# Nanobody edits at the HicB antitoxin interface

Target, antitoxin HicB from the Terrabacteria group: MNRSLTVTATRWSGGWELELDDDHHTQVTHLDRARQQVVDYLDTVDETTDHSSWEIDIVPEVDSLAQVRAAKETAARAKALQEEAATAWREAALALRAEGLSVSDTAAIMGISRGRVSQLTATG

Starting nanobody (VHH): QLQLVESGGGLVQAGGSLRLSCTASGSFHLAGWFRQGPGKEREFVAVIFSKSGSTYYVDSVKGRFTISRDNAKNTLYLQMNSLKSEDTAVYYCAAKISRLDPPEYWGKGTRVTVSS

Structure prediction before any mutation:
Amino acid sequence: MNRSLTVTATRWSGGWELELDDDHHTQVTHLDRARQQVVDYLDTVDETTDHSSWEIDIVPEVDSLAQVRAAKETAARAKALQEEAATAWREAALALRAEGLSVSDTAAIMGISRGRVSQLTATG
Amino acid sequence: QLQLVESGGGLVQAGGSLRLSCTASGSFHLAGWFRQGPGKEREFVAVIFSKSGSTYYVDSVKGRFTISRDNAKNTLYLQMNSLKSEDTAVYYCAAKISRLDPPEYWGKGTRVTVSS
Repeated sequence: MNRSLTVTATRWSGGWELELDDDHHTQVTHLDRARQQVVDYLDTVDETTDHSSWEIDIVPEVDSLAQVRAAKETAARAKALQEEAATAWREAALALRAEGLSVSDTAAIMGISRGRVSQLTATG
Repeated sequence: QLQLVESGGGLVQAGGSLRLSCTASGSFHLAGWFRQGPGKEREFVAVIFSKSGSTYYVDSVKGRFTISRDNAKNTLYLQMNSLKSEDTAVYYCAAKISRLDPPEYWGKGTRVTVSS
């Protein structure tokens, strides 16, 4: 397992100060360079370790961070529901076919095309 | 609540050197230099963290400028070497007392003019 590190990024007029701990700080002007700056800083402080494989989590202290997290959680739930719905459609089509209904009648009941019924009930 | 006073600006020929000082009325978590050239926006130059002494510079001054501090005097320095005409600006000192408490404090600036 790779080592991991959480780095707090605090905004100010010079860009972003990066705090690794009370004794170790660095900075970037733009956040997209923060991970690499932390790696370069650590490589300077401890030349015996290659830090490029470390999981470095840059946590910006911004007012809207909770709102960003909530949006990400909502997106993940939407993806999970889409996958669940796909499974439910397949199971419904298989159940109607197992009752002996034709592809055409199955499609009519489900409100989808005959081709879609064939896709949902295809093996593999 | 933190007062900053810059000094050391002046007129210098290209290729020359100049040392800026900034004296703070108290201790700081970090302090840095900014500059504003004629007709330009104020830009970051360098920062030093008081406790660790760690530094960071904008690319255009790396190798030419050195930021340092004397914590006993609450003083910040900028040694500027190999000066170029594009270094002409008003130089400002800025500082934060703590990481989590946001007010930045600013000096009034000191003018540096680099003649060719």

The site on HicB spans several strands and loops. It offers an aromatic surface at Trp12, accessible backbone around His25, a helix bearing Gln37 and Tyr41, and the acidic residues Glu17, Glu19, Asp22, Asp23 and Glu61.

All structures and binding changes here are computed predictions, with no measurement to confirm them. Numbering is sequential along each chain and follows no antibody scheme. Every edit is in the nanobody, and each mutant is built from and compared with the best design so far.

## The acidic patch

With tyrosine in place of Arg99, binding is predicted to weaken greatly. Arg99 lies against target Glu17 and forms salt bridges with target Glu19 and Glu61. The mutant cannot be placed reliably, so the loss of those bridges is only a possible cause.

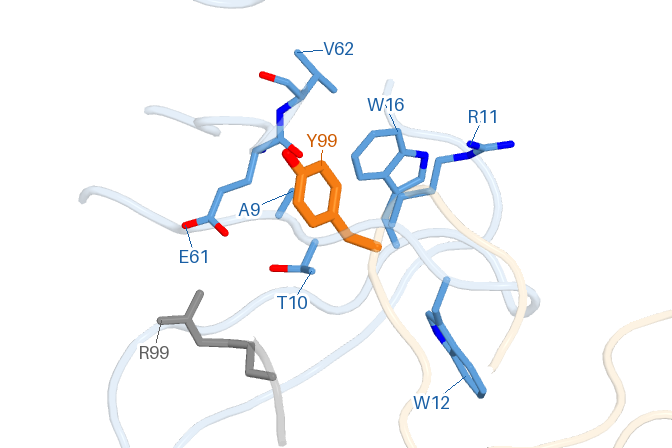
Tyrosine (orange) in place of Arg99 (gray), overlaid on the earlier pose, with target residues including Trp12 and Glu61 in blue. Each close-up shows one of several predicted models, with close polar atoms joined by dashes; some don't hold up in repeat predictions, and the text doesn't count them.

Methionine in place of Arg99 is also expected to reduce affinity sharply, and it yields no dependable pose. Methionine is long and flexible but uncharged, which suggests that the starting design relies on positive charge in this loop.

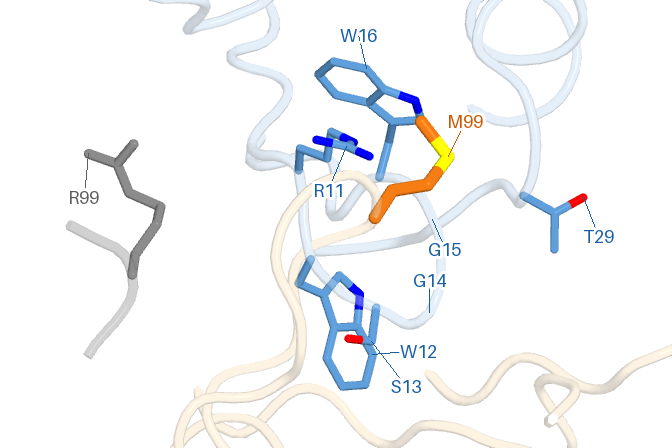
Methionine in place of Arg99, overlaid on the earlier pose, with target Arg11, Trp12 and Trp16.

Glycine in place of Lys51 leaves predicted binding about the same. The salt bridge to target Asp23 disappears and glycine makes no lasting contact, so that bridge appears dispensable. The starting design is retained.

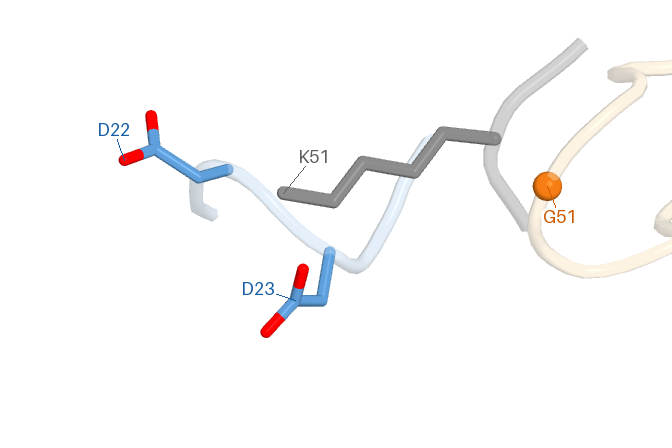
Glycine in place of Lys51, with target Asp22 and Asp23.

Aspartate in place of Ser52, together with arginine in place of Leu100, is predicted to stabilize the complex. The old residues only graze the target, whereas Asp52 hydrogen-bonds to target Tyr41 and Arg100 pairs with target Glu19 and Glu61. The binder's Arg99 also gains a salt bridge to target Asp22. Either edit could be responsible, and both enter the best design so far.

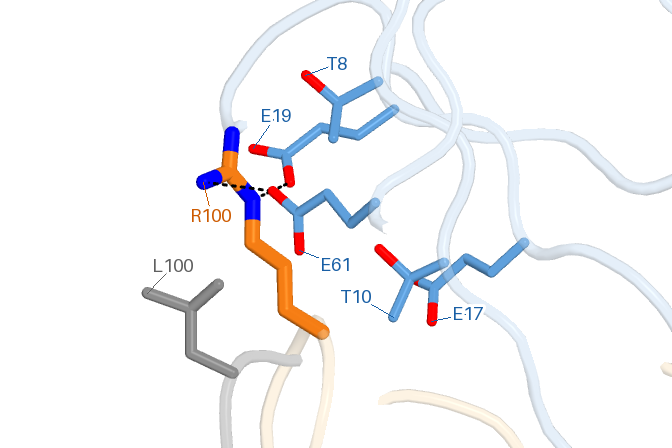
Arginine in place of Leu100, with target Glu17, Glu19 and Glu61.

For alanine in place of Arg100, the predicted effect is neutral. Alanine gives up the bridges to target Glu19 and Glu61 at no evident cost, hinting that the preceding gain owes more to Asp52. Salt bridges often add little when water can solvate the charges instead. Arg100 stays.

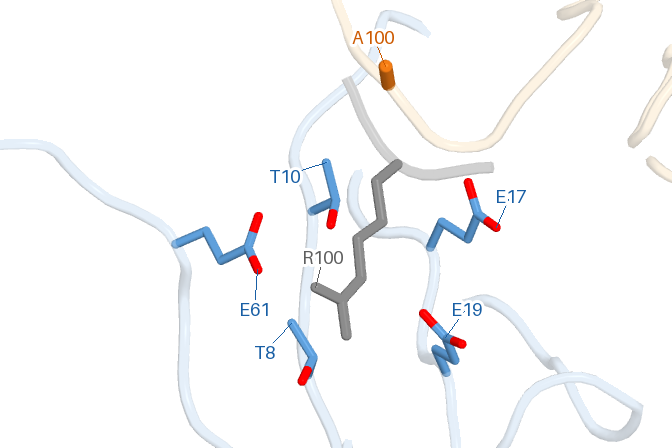
Alanine in place of Arg100, with target Glu19 and Glu61.

## The His25 strand and neighboring helix

A mutant with tyrosine in place of Ser54, arginine in place of Lys96 and aspartate in place of Arg100 is predicted to weaken binding. Tyr54 trades a hydrogen bond to the target's His25 backbone for bonds to its Thr26 and Gln37. Arg96 preserves lysine's contacts with target Trp12 and Glu17, while Asp100 loses the salt bridges and brings negative charge toward an acidic surface. No single edit can be blamed, and none is kept.

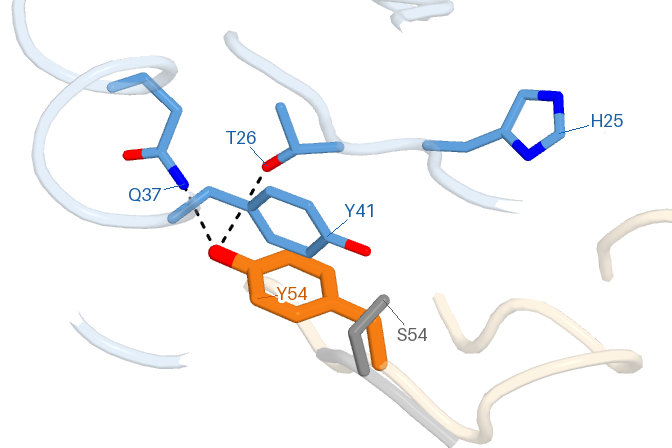
Tyrosine in place of Ser54, with target His25, Thr26, Gln37 and Tyr41.

Tyrosine in place of Phe49 is expected to reduce affinity. The ring still rests on target Glu17, His25 and Thr26 and adds a hydrogen bond to the Thr26 backbone, but both it and binder Phe44 lose touch with target Gln27. The new bond may not repay the cost of burying a hydroxyl.

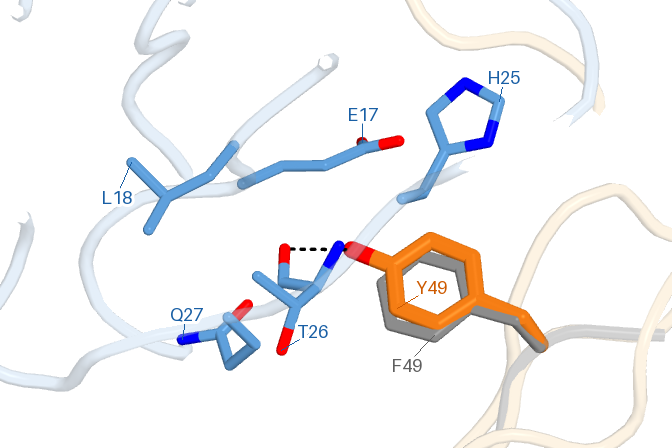
Tyrosine in place of Phe49, with target Glu17, His25, Thr26 and Gln27.

## Around target Trp12

Arginine in place of both Lys51 and Glu104 is predicted to destabilize the complex severely. Lys51 pairs with target Asp23, while Glu104 sits against target Trp12 and hydrogen-bonds to the side chain and backbone of target Serine 13. No reliable pose emerges. Since position 51 tolerates glycine, the charge reversal at 104 is the likelier cause.

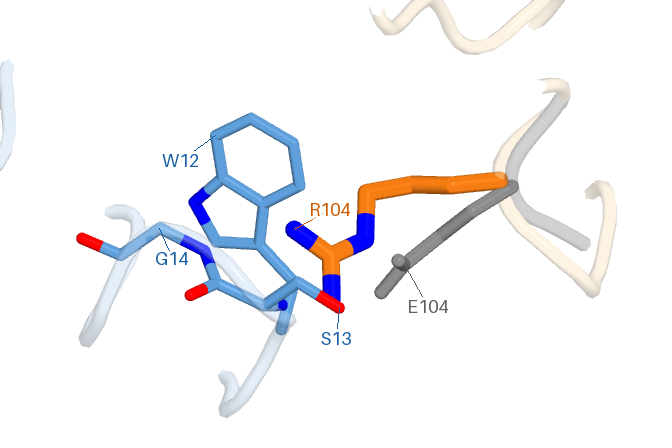
Arginine in place of Glu104, overlaid on the earlier pose, with target Trp12, Ser13 and Gly14.

With glutamine in place of Leu30, isoleucine in place of Ser54 and serine in place of Arg99, the predicted effect is strongly negative. The original residues contact the target's Trp12, His25 backbone and Asp22, respectively. Nonpolar packing, a hydrogen bond and a salt bridge are all at risk, but the mutant's placement is uncertain and their shares cannot be separated.

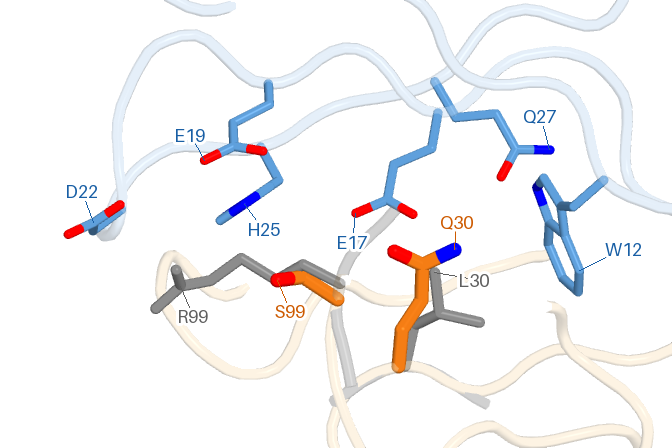
Serine in place of Arg99 and glutamine in place of Leu30, overlaid on the earlier pose, with target Trp12, Asp22 and His25.

Valine in place of Lys96 is predicted to weaken binding. Lysine lies along target Trp12 and reaches target Glu17 with its charged tip. Short, branched valine probably cannot fill both roles, though there is no trustworthy pose to show it.

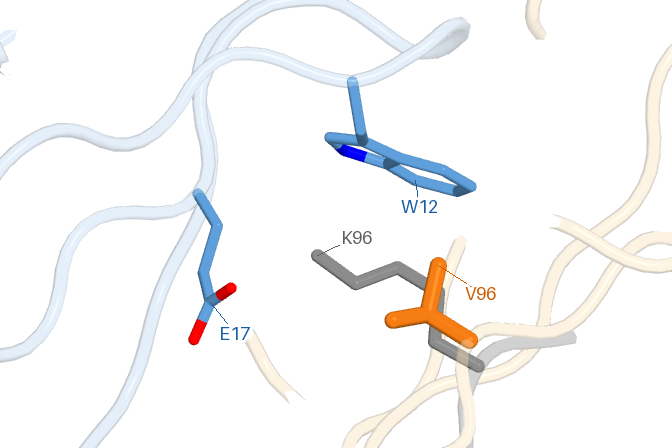
Valine in place of Lys96, with target Trp12 and Glu17.

## Across the strands at target Glu17 and His25

Tryptophan in place of Phe49 is expected to enhance affinity. The indole keeps the packing against target Glu17, His25 and Thr26 and donates a hydrogen bond to Glu17, which phenylalanine cannot do. Binder Asp52 also switches from target Tyr41 to the backbone of target His24 and His25. Both changes plausibly help, and Trp49 joins the best design so far.

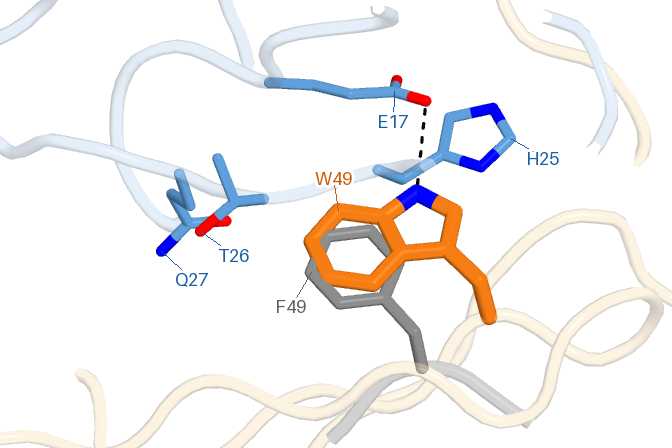
Tryptophan in place of Phe49, with target Glu17, His25, Thr26 and Gln27.

Threonine in place of Trp49, with tyrosine in place of Arg100, is predicted to weaken binding greatly. The edits remove the indole and a salt bridge to target Glu61, leaving the pose unresolved. Given the earlier tolerance of alanine at 100, losing the large ring probably matters more.

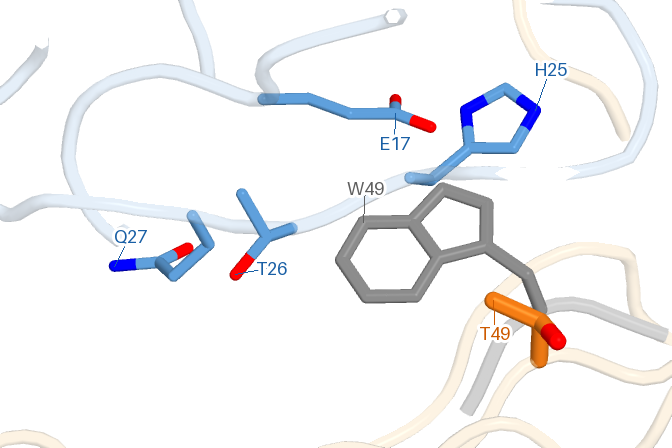
Threonine in place of Trp49, with target Glu17, His25 and Thr26.

Asparagine in place of Trp49 and alanine in place of Asp52 have a large negative predicted effect. Asparagine is too small to cover the indole's footprint, and alanine lacks the carboxylate for hydrogen bonding near target His24 and His25. Without a credible pose, either loss remains a candidate.

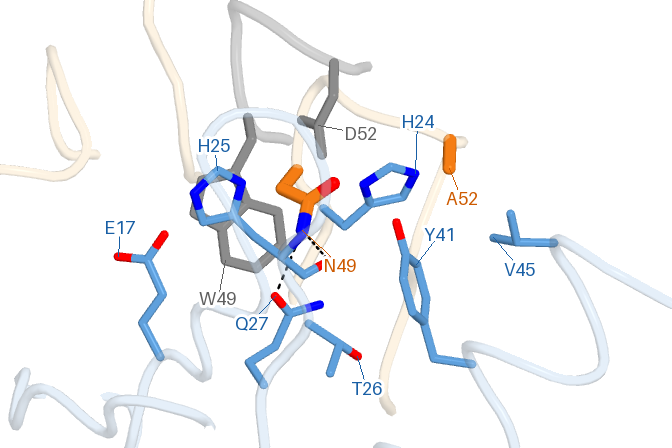
Asparagine in place of Trp49 and alanine in place of Asp52, with target Glu17, His24 and His25.

A mutant with asparagine in place of Ser54, methionine in place of Arg99 and lysine in place of Arg100 is predicted to strengthen binding. Ser54 by now hydrogen-bonds to target Tyr41, whereas Asn54 leans on that ring and bonds to the target's His25 backbone. Met99 gives up a salt bridge to target Glu19 and settles against target Thr10, Trp12 and Glu17. Lys100 loses the bridge to target Glu61 and has no persistent partner.

Methionine at 99 is very unfavorable alone in the starting design, so context seems to matter, perhaps because Lys100 now keeps the loop positive. All three edits carry forward, with no way to credit one.

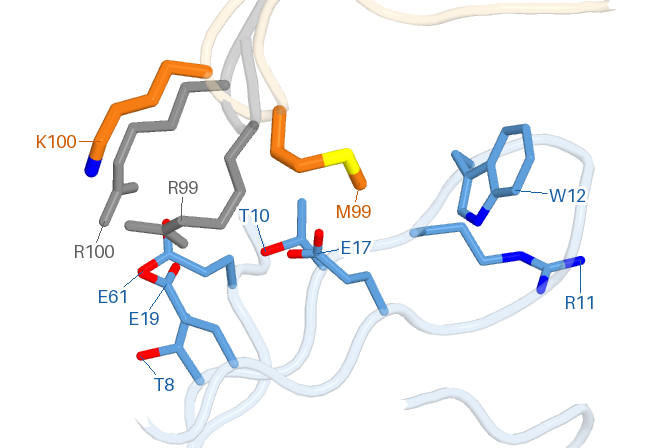
Methionine in place of Arg99 and lysine in place of Arg100, with target Thr10, Trp12, Glu17 and Glu61.

## The helix edge and central strands

Tyrosine in place of Asn54 is expected to reduce affinity sharply. It contacts target Thr26 and Tyr41, but the bond to the target's His25 backbone goes, as do binder Asp52's hydrogen bonds to target His24 and His25. The bulky ring may push this loop off the strand, which would also fit the earlier mutant containing Tyr54.

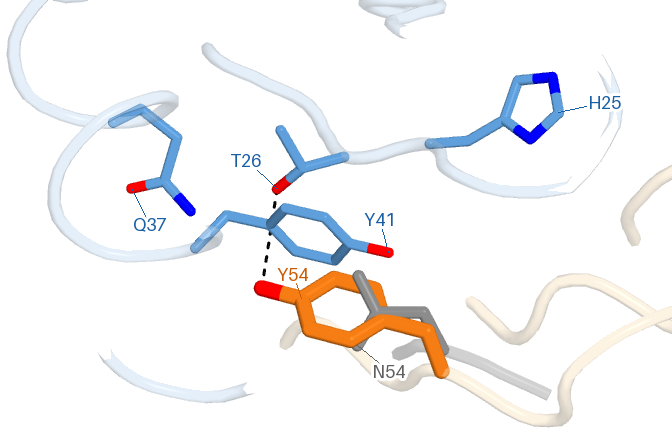
Tyrosine in place of Asn54, with target His25, Thr26 and Tyr41.

Asparagine in place of His29, histidine in place of Leu30 and asparagine in place of Tyr56 are predicted to destabilize the complex greatly. His29 hydrogen-bonds to target Glu17, Leu30 touches target Trp12, and Tyr56 covers target Gln27 and Gln37. Smaller or more polar replacements may erode this packing, but the mutant has no well-defined pose to examine.

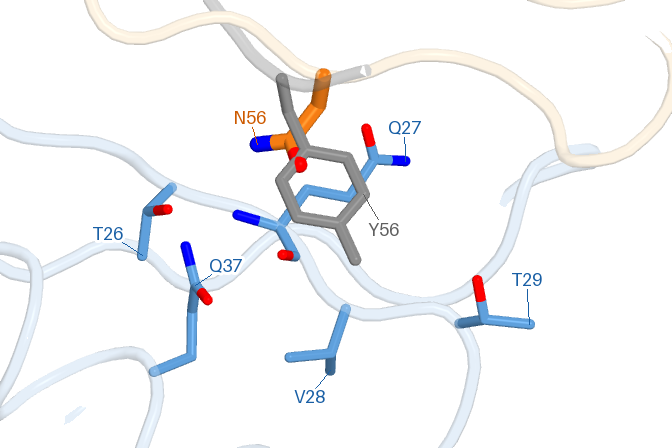
Asparagine in place of Tyr56, with target Gln27, Val28 and Gln37.

## The whole interface

The best design overall differs from the start by Trp49, Asp52, Asn54, Met99 and Lys100, and is predicted to bind far more strongly.

Its sequence: QLQLVESGGGLVQAGGSLRLSCTASGSFHLAGWFRQGPGKEREFVAVIWSKDGNTYYVDSVKGRFTISRDNAKNTLYLQMNSLKSEDTAVYYCAAKISMKDPPEYWGKGTRVTVSS

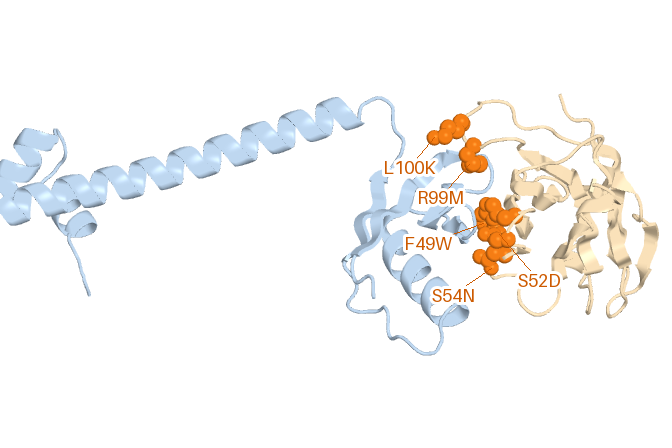
The final complex, with the target pale blue, the binder pale orange and side chains that differ from the start as orange spheres.

The predictions favor a binder that surrounds target Trp12, here with Leu30, Phe34, Val47, Lys96 and Met99, while Glu104 hydrogen-bonds to target Ser13. At binder position 49 they favor tryptophan, a broad ring that also bonds to target Glu17. At 52 and 54 they favor short polar residues that meet the target backbone around His25.

Some positive charge at 99 or 100 appears useful, although the salt bridges from 51 and 100 seem to add little. The predictions argue against tyrosine at 49 or 54 and valine at 96. On the less direct evidence of combined edits, they also disfavor small residues at 49 and charge reversal at 104.